# Reading an Antibody Interface, One Swap at a Time

The target is glutamyl-tRNA synthetase from Actinomycetes, possibly a single domain of it. Residues are numbered sequentially along each chain.

Target sequence: MLDAALAALTSVTDWTAPLIEAALKDALIEGLALKPRKAFSPIRVAATGTTVSPPLFESLELLGRDRSMQRLRAARQLVGHA

Starting antibody, heavy and light variable domains: VH: QVQLQESGAEVMKPGASVKISCKATGYIFTDADMEWMKQRPGGGLEYIGEINPKYGATYYNEKFKGKATFTADTSSNTAYMQLSSLTSEDSAVYYCARSYKLDTYWGQGTTLTVSS VL: DIELTQSPATLSVTPGDSVSLSCRASQSVSWALHWYQQKSHEPPRLLIKYATTLESGIPSRFSGSGSGTDFTLSINSVETEDFGMYFCGQDMASPQTFGGGTKLEIK

Co-folded model of the target and the binder:
């Protein structure tokens, strides 16, 4: 799940909430047939550290690409290398 | 065809515990999560949480931590929810629902009445 | 938790009327908003998934619109079988949450 999110976000051309949303929706909801709360929960925790935060995609936009990707990569390492 | 058969109505006293069952047929039990919802009389729905029957992993809505406990028995294809320390606020209809990919299939509900 | 506020609480109509039911979220749920119908003594029945997608077997007089925080369920030409409760539910963030419902009743 985090691997698919990282791959999709790498392809985002402009780091804006609509493009981030479209990339994650295409990869996780449509591509993996995951329910949104299950797809986005680990991303939300990784990016913001909480389950109570501003809307996810806007939060990723405000963090910026580099910080967002750094947090997602760090979270992926914590859930294991399998 | 998916079917979820919940256990029958229960009448309980305050302070007791109850275990509601949800027997699944028509799909591979371990391929889908089982969700639980509460609906009070005249009221809206509340999500309690869910269990992955294959691995036993659970998620509980914070409001129900300590109240609800989920288990699953893969030999009987049955999910269970135990409610502890019952109060009148626990009187409601409780639904199990199969969560598979983008789909959700609801059981018929179990009515719980907690009265003195 | 994301609060969903439904309005109106009760909607009284004559069969043949067209109606709209509102669901507003306390923060954006993007498109992850579902609409359910519930008749007395029955489990909820999914009508519209992901804001706009009609569930298989649901009559085309039902439609959904909106995104983000403001969503609408529309029923074109209400039939007698449509009376009952309508709930919205969001699936963007855990825990998933539901609105308080709109009762659709005969005038």
């Amino acid at each position: 799940m985090l691997d698919a999110a990282l791959a999709a976000l790498t392809s985002v051309t402009d780091w804006t909430a609509p493009l981030i949303e479209a990339a994650l929706k295409d990869a996780l909801i449509e591509g993996l047939a995951l329910k949104p709360r299950k797809a986005f929960s680990p991303i939300r925790v990784a990016a913001t550290g909480t389950t109570v935060s501003p809307p996810l995609f806007e939060s990723l936009e405000l963090l910026g690409r580099d910080r967002s990707m750094q947090r997602l990569r760090a979270a992926r390492q914590l859930v294991g290398h399998a | 065809q998916v079917q979820l058969q919940e256990s029958g109505a229960e009448v309980m006293k305050p302070g007791a515990s109850v275990k509601i069952s949800c027997k699944a047929t028509g799909y591979i039990f371990t391929d889908a999560d089982m969700e639980w919802m509460k609906q009070r009389p005249g009221g809206g729905l509340e999500y309690i949480g869910e269990i992955n029957p294959k691995y036993g992993a659970t998620y509980y809505n914070e409001k129900f931590k300590g109240k609800a406990t989920f288990t699953a028995d893969t030999s009987s294809n049955t999910a269970y929810m135990q409610l502890s320390s019952l109060t009148s606020e626990d009187s409601a209809v409780y639904y199990c629902a199969r969560s598979y990919k983008l789909d959700t299939y609801w059981g018929q509900g179990t009515t719980l009445t907690v009265s003195s | 938790d994301i609060e969903l506020t439904q309005s109106p609480a009760t909607l009284s109509v004559t069969p043949g009327d067209s109606v709209s039911l509102s669901c507003r979220a306390s923060q954006s749920v993007s498109w992850a908003l579902h609409w359910y119908q519930q008749k007395s003594h029955e489990p909820p029945r999914l009508l519209i998934k992901y804001a706009t997608t009609l569930e298989s077997g649901i009559p085309s007089r039902f439609s959904g619109s909106g995104s983000g925080t403001d969503f609408t369920l529309s029923i074109n030409s209400v039939e007698t079988e449509d009376f009952g409760m309508y709930f919205c539910g969001q699936d963007m963030a855990s825990p998933q949450t539901f609105g308080g419902g709109t009762k659709l009743e005969i005038k």

All structures and binding effects here are computed, not measured, and should not be taken as laboratory results.

## 1. Light-chain M92A

What happens when M92, in the light chain's CDR-L3, becomes alanine? The swap is predicted to diminish binding sharply, so the parent stays as it is. In the parent, M92 rests against target F40, and its backbone hydrogen-bonds to target R44. The model finds no reliable placement for the variant, so its new contacts can't be read. Alanine is much smaller than methionine, and probably leaves F40 poorly covered.

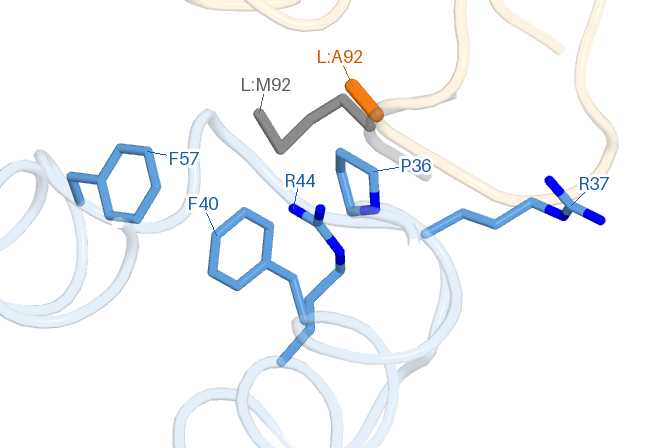
Light-chain M92A, with the old side chain in gray, the new one in orange, and target residues P36, R37, F40, R44 and F57 in blue. Dashes in these pictures mark polar contacts in a single prediction; the text follows the consensus of the predictions, so the two can differ.

## 2. Heavy-chain T104P/light-chain Y50K

Can heavy-chain T104 in CDR-H3 become proline while light-chain Y50 in CDR-L2 becomes lysine? Together, the swaps are predicted to cost a great deal of binding, and the parent is kept. T104 has only a marginal contact with target K35, while Y50 lies against target P36. The variant's pose is too uncertain to show what replaces them. Lysine trades an aromatic ring for a charged chain, which may suit P36 less well, but the pair can't be separated.

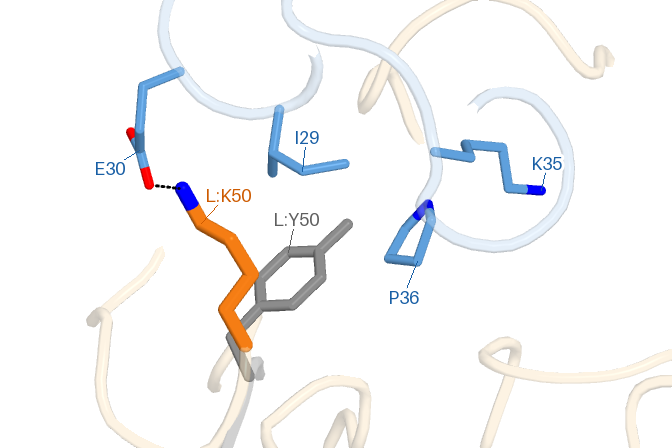
Light-chain Y50K, shown with target residues I29, E30, K35 and P36.

## 3. Heavy-chain S99G/heavy-chain L102K/light-chain A93L

What if S99 and L102 in CDR-H3 become glycine and lysine, and A93 in CDR-L3 becomes leucine? Predicted binding stays about where it was, and the parent is retained. S99 hydrogen-bonds to target K35 and K38; G99 keeps only slight contact with them. L102 gives up its packing against target A33 and L34, but K102 forms a salt bridge with target E30 and a backbone-to-backbone hydrogen bond with A33. L93 now covers target R44, while heavy-chain K101 loses its backbone hydrogen bond to K35. The gains and losses may roughly cancel.

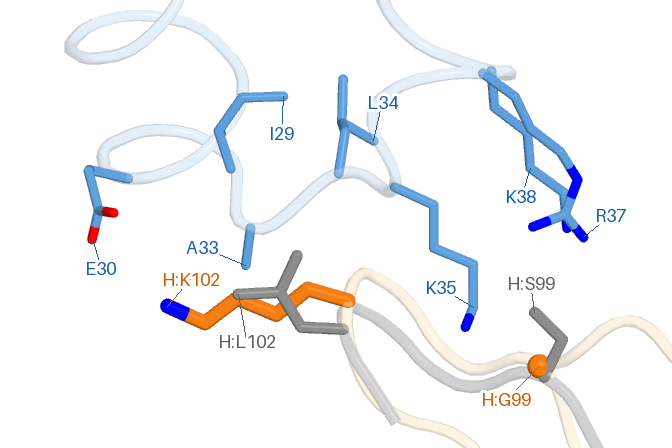
Heavy-chain S99G and L102K, shown with target residues I29, E30, A33, L34, K35, R37 and K38.

## 4. Light-chain S94F

Does a phenylalanine in place of S94, in CDR-L3, change the picture? It is predicted to boost binding, and F94 joins the parent. The serine makes only glancing contact with target R37. The phenylalanine lies across R37, K38 and S41 of the target. Its larger, aromatic side chain likely offers more surface to cover them, and since this is a lone swap, the predicted gain belongs to it.

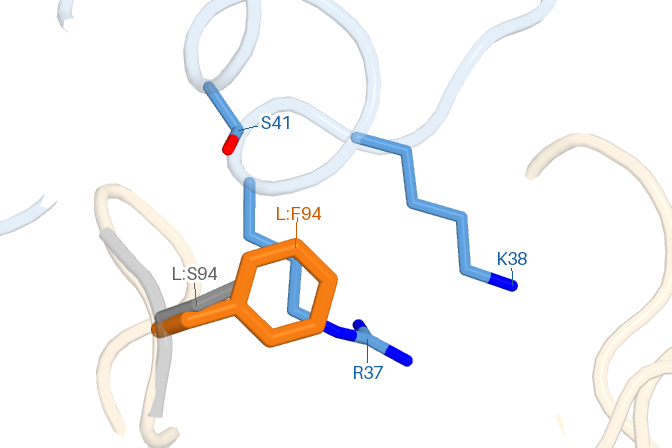
Light-chain S94F, shown with target residues R37, K38 and S41.

## 5. Light-chain F94L

Would leucine serve as well as phenylalanine at position 94? Predicted binding diminishes with this swap, so F94 stays. L94 still packs against target R37 but no longer reaches K38 or S41. Light-chain D91 picks up a contact with target P36, which evidently doesn't make up the difference in the model. Leucine is smaller and has no aromatic ring, a likely reason it covers less.

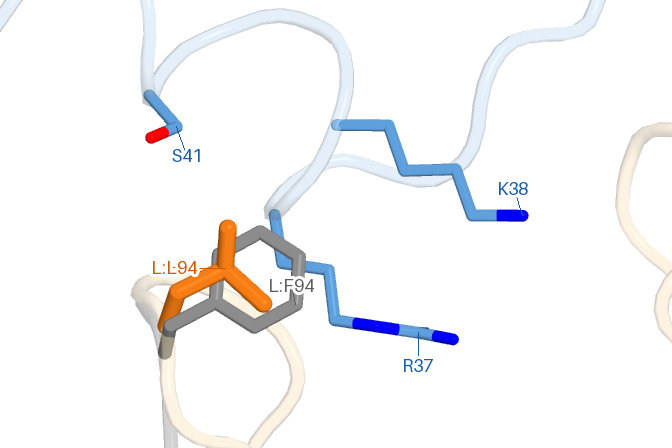
Light-chain F94L, shown with target residues R37, K38 and S41.

## 6. Light-chain M92H

What does histidine do at light-chain position 92? The variant is predicted to bind less well than the parent, which keeps its methionine. Yet the contacts look richer: M92 touches target F40, whereas H92 touches both F40 and F57, and light-chain S30 gains a hydrogen bond to target E21. The contact list doesn't explain the drop. One possibility is that histidine, being more polar than methionine, is less at home beside two phenylalanines.

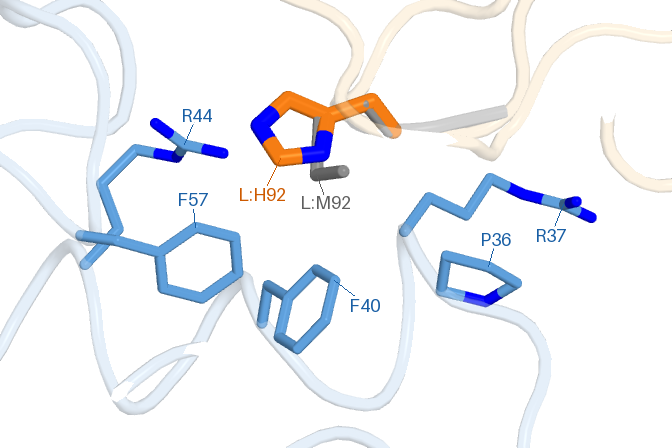
Light-chain M92H, shown with target residues P36, R37, F40, R44 and F57.

## 7. Heavy-chain S99D/light-chain M92F/light-chain F94M

How does the interface take aspartate at heavy-chain 99, phenylalanine at light-chain 92 and methionine at light-chain 94, all at once? The trio is predicted to diminish binding severely, and none of it is carried forward. In the parent, S99 hydrogen-bonds to target K35 and K38, M92 covers F40, and F94 spans R37, K38 and S41. The model can't place the variant reliably, so there are no new contacts to compare. An acid near two lysines sounds reasonable on charge alone, but nothing here shows which swap does the harm.

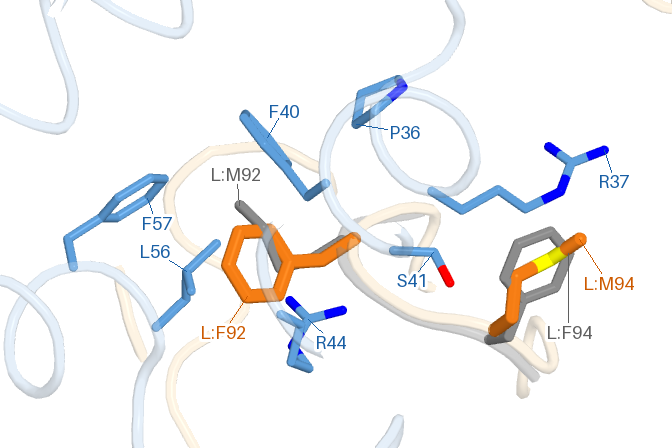
Light-chain M92F and F94M, shown with target residues P36, R37, F40, S41, R44, L56 and F57.

## 8. Heavy-chain L102Y/heavy-chain T104L/light-chain A93L

Can CDR-H3 take tyrosine at 102 and leucine at 104, with leucine also at light-chain 93? Binding is predicted to weaken, and the parent stands. Y102 keeps the contact with target A33 and adds a backbone hydrogen bond to K35, but loses L34. L104 has no lasting contact with the target, and S99 drops its hydrogen bond to K35. L93 does pack against target R44. The loss of nonpolar contact with L34 may matter, though three swaps share the result.

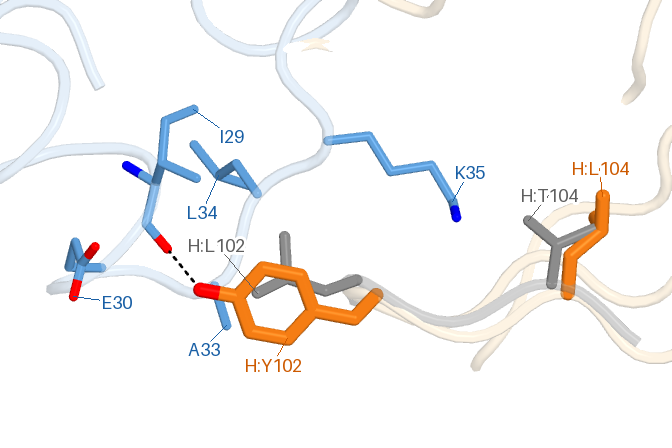
Heavy-chain L102Y and T104L, shown with target residues I29, E30, A33, L34 and K35.

## 9. Heavy-chain K101M/light-chain Q96W

What follows when K101 in CDR-H3 becomes methionine and Q96 in CDR-L3 becomes tryptophan? This pair is predicted to diminish binding, leaving the parent in place. M101 still sits against target A33, but the backbone hydrogen bond to K35 disappears. W96, like Q96, packs against target R37. Elsewhere there are gains: heavy-chain E35 adds a salt bridge with K38, light-chain Y50 meets I29, and light-chain D91 meets P36. The lost hydrogen bond is the only visible debit, and it may not be the whole story.

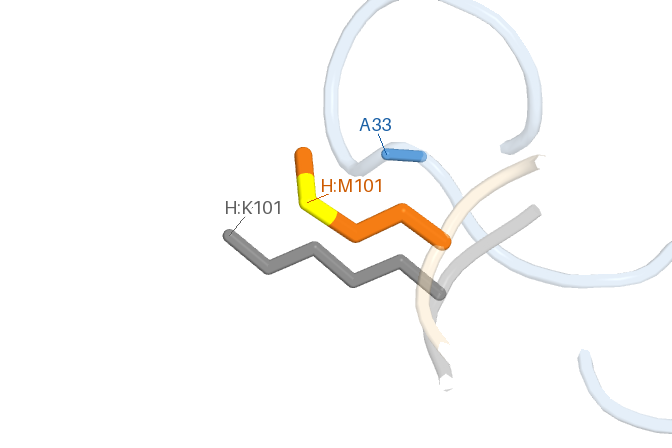
Heavy-chain K101M, shown with target residue A33.

## 10. Heavy-chain E35D/light-chain Y50G/light-chain D91Y

What if heavy-chain E35 becomes aspartate, light-chain Y50 glycine and light-chain D91 tyrosine? Predicted binding falls steeply, and the parent is unchanged. E35 and D91 both form salt bridges with target R37; D91 also packs against R37 and shares a backbone-to-backbone hydrogen bond with it. Y50 covers P36. The variant has no dependable pose. Tyrosine lacks aspartate's negative charge, so the D91 salt bridge can't survive, but the other swaps may be just as costly.

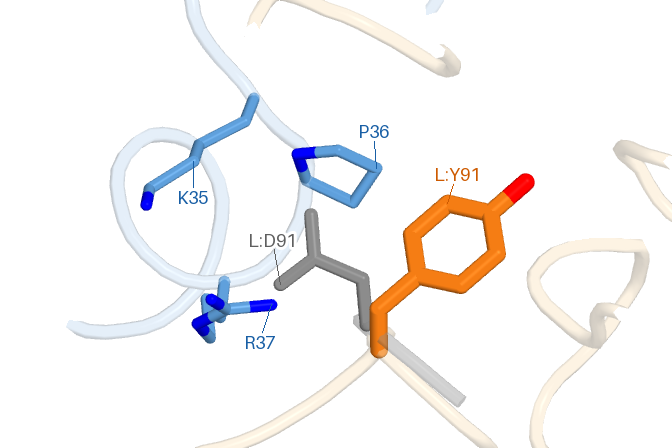
Light-chain D91Y, shown with target residues K35, P36 and R37.

## 11. Heavy-chain A57D/light-chain A93M

Do aspartate at heavy-chain 57, in CDR-H2, and methionine at light-chain 93 alter binding? The pair is predicted to boost it, and both swaps enter the parent. Position 57 has no lasting target contact before or after. A93 only grazes target R37 and R44, while M93 packs against R44 and V52. Methionine's longer side chain probably allows that extra reach. The visible change is at 93, but no variant tests either swap alone.

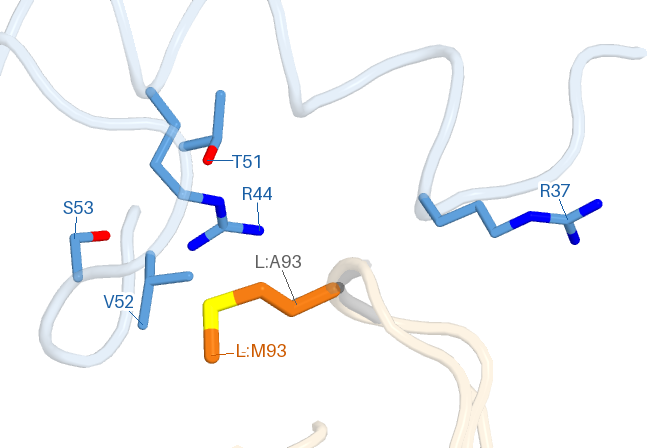
Light-chain A93M, shown with target residues R37, R44, T51, V52 and S53.

## 12. Heavy-chain S99L/heavy-chain T104V

Can two CDR-H3 positions turn nonpolar, with leucine at 99 and valine at 104? A large loss of binding is predicted, so the parent keeps S99 and T104. L99 packs against target K35 but has no side chain able to replace the serine's hydrogen bonds to K35 and K38. V104 loses the faint touch on K35. The disturbance spreads: K101 loses its backbone hydrogen bond to K35, and L102 comes away from A33 and L34. New contacts from light-chain Y50 to I29 and D91 to P36 don't offset this in the model.

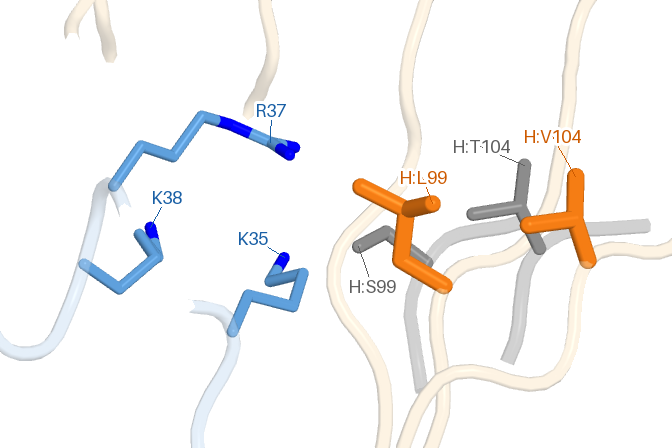
Heavy-chain S99L and T104V, shown with target residues K35, R37 and K38.

## 13. Heavy-chain E50D/light-chain S28Y

What does a shorter acid at heavy-chain 50, in CDR-H2, do alongside tyrosine at light-chain 28, in CDR-L1? The combination is predicted to diminish binding strongly, and the parent holds. E50 forms salt bridges with target R37 and K38; D50 has just a trace of contact with R37. Aspartate's shorter side chain likely falls short. Y28 keeps the contact with P55 and adds a hydrogen bond to E21, yet light-chain Q27 loses its hydrogen bond to the backbone of S53, and S99 loses its bond to K38.

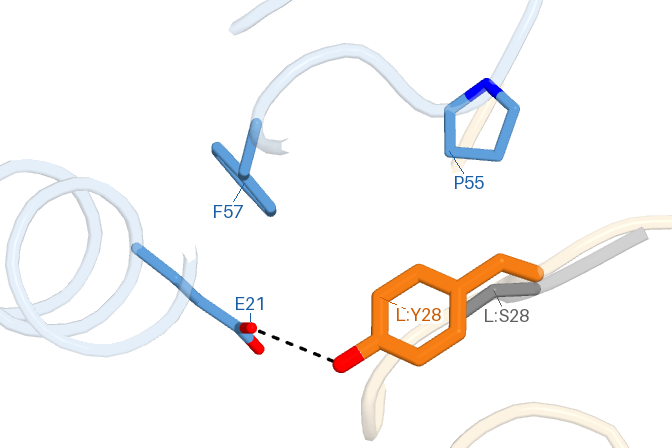
Light-chain S28Y, shown with target residues E21, P55 and F57.

## 14. Heavy-chain D31E/heavy-chain Y55N/light-chain Y50F

What comes of glutamate at heavy-chain 31, asparagine at heavy-chain 55 and phenylalanine at light-chain 50? Together they are predicted to boost binding, and all three are carried forward. Neither heavy-chain position has a lasting target contact, before or after. Y50 covers P36; F50 covers both I29 and P36. Phenylalanine is less polar than tyrosine, which may suit these nonpolar neighbors. M93 also gains contact with S53. The credit still belongs to the group.

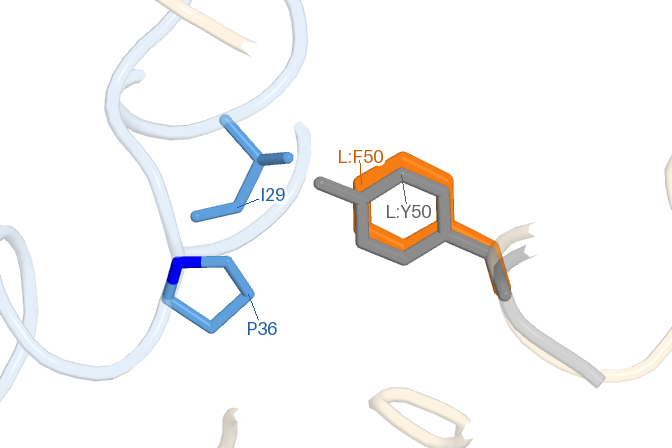
Light-chain Y50F, shown with target residues I29 and P36.

## 15. Heavy-chain L102Y

How does tyrosine at heavy-chain 102 fare by itself? It is predicted to diminish binding, so L102 remains. Y102 packs against target A33 and K35 and makes backbone hydrogen bonds to both, but it loses L34. T104 gains a hydrogen bond to K35 while S99 loses its own. Counting contacts wouldn't foretell this result; leucine's less polar side chain may simply suit A33 and L34 better.

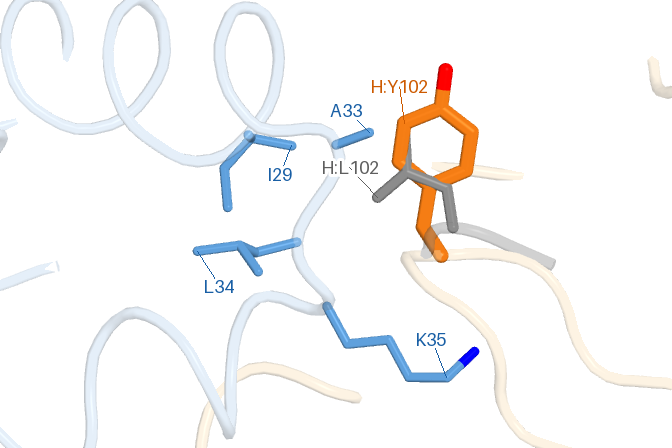
Heavy-chain L102Y, shown with target residues I29, A33, L34 and K35.

## The best design

The overall best is the parent left standing after the last trial. It carries heavy-chain D31E/Y55N/A57D and light-chain Y50F/A93M/S94F, and is predicted to bind far better than the start.

Final antibody, heavy and light variable domains: VH: QVQLQESGAEVMKPGASVKISCKATGYIFTEADMEWMKQRPGGGLEYIGEINPKNGDTYYNEKFKGKATFTADTSSNTAYMQLSSLTSEDSAVYYCARSYKLDTYWGQGTTLTVSS VL: DIELTQSPATLSVTPGDSVSLSCRASQSVSWALHWYQQKSHEPPRLLIKFATTLESGIPSRFSGSGSGTDFTLSINSVETEDFGMYFCGQDMMFPQTFGGGTKLEIK

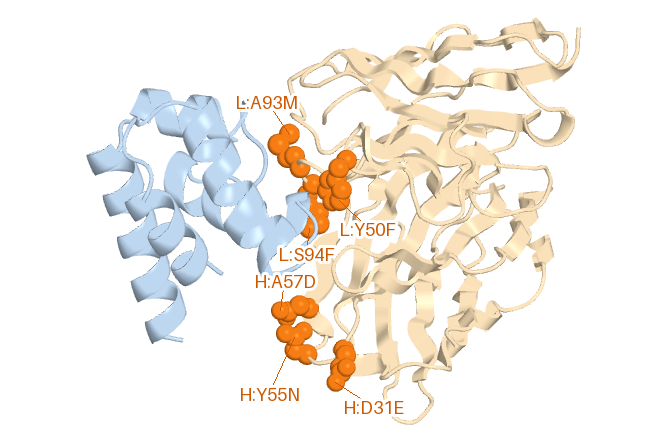
The whole final complex, with the target in pale blue, the binder in pale orange, and side chains that differ from the start as orange spheres.

## What this target wants from a binder

The predictions favor a light chain that covers the target with large, mostly nonpolar side chains. Position 94 has the clearest evidence: phenylalanine beats both serine and leucine in single swaps. Position 92 favors methionine, with alanine and histidine both losing alone. Methionine at 93 and phenylalanine at 50 look promising, but each arrives in company. At 50, lysine and glycine appear only in variants that lose badly, also in company. W31 touches E21, K25, I29, P36 and F40, but is never tested.

Around target K35, R37 and K38, the model favors acids: heavy-chain D33, E35 and E50, and light-chain D91. Shortening E35 or E50, or removing D91's charge, is best avoided, though those swaps are never tried alone.

In CDR-H3, leucine at 102 is favored over tyrosine; lysine there comes out about even, alongside other swaps. Serine at 99 looks like a sound default: aspartate and leucine appear in heavy losses, glycine in a neutral result, always with partners.

Finally, extra contacts don't guarantee a better prediction. Which residue makes a contact, and what is lost elsewhere, seem to matter as much.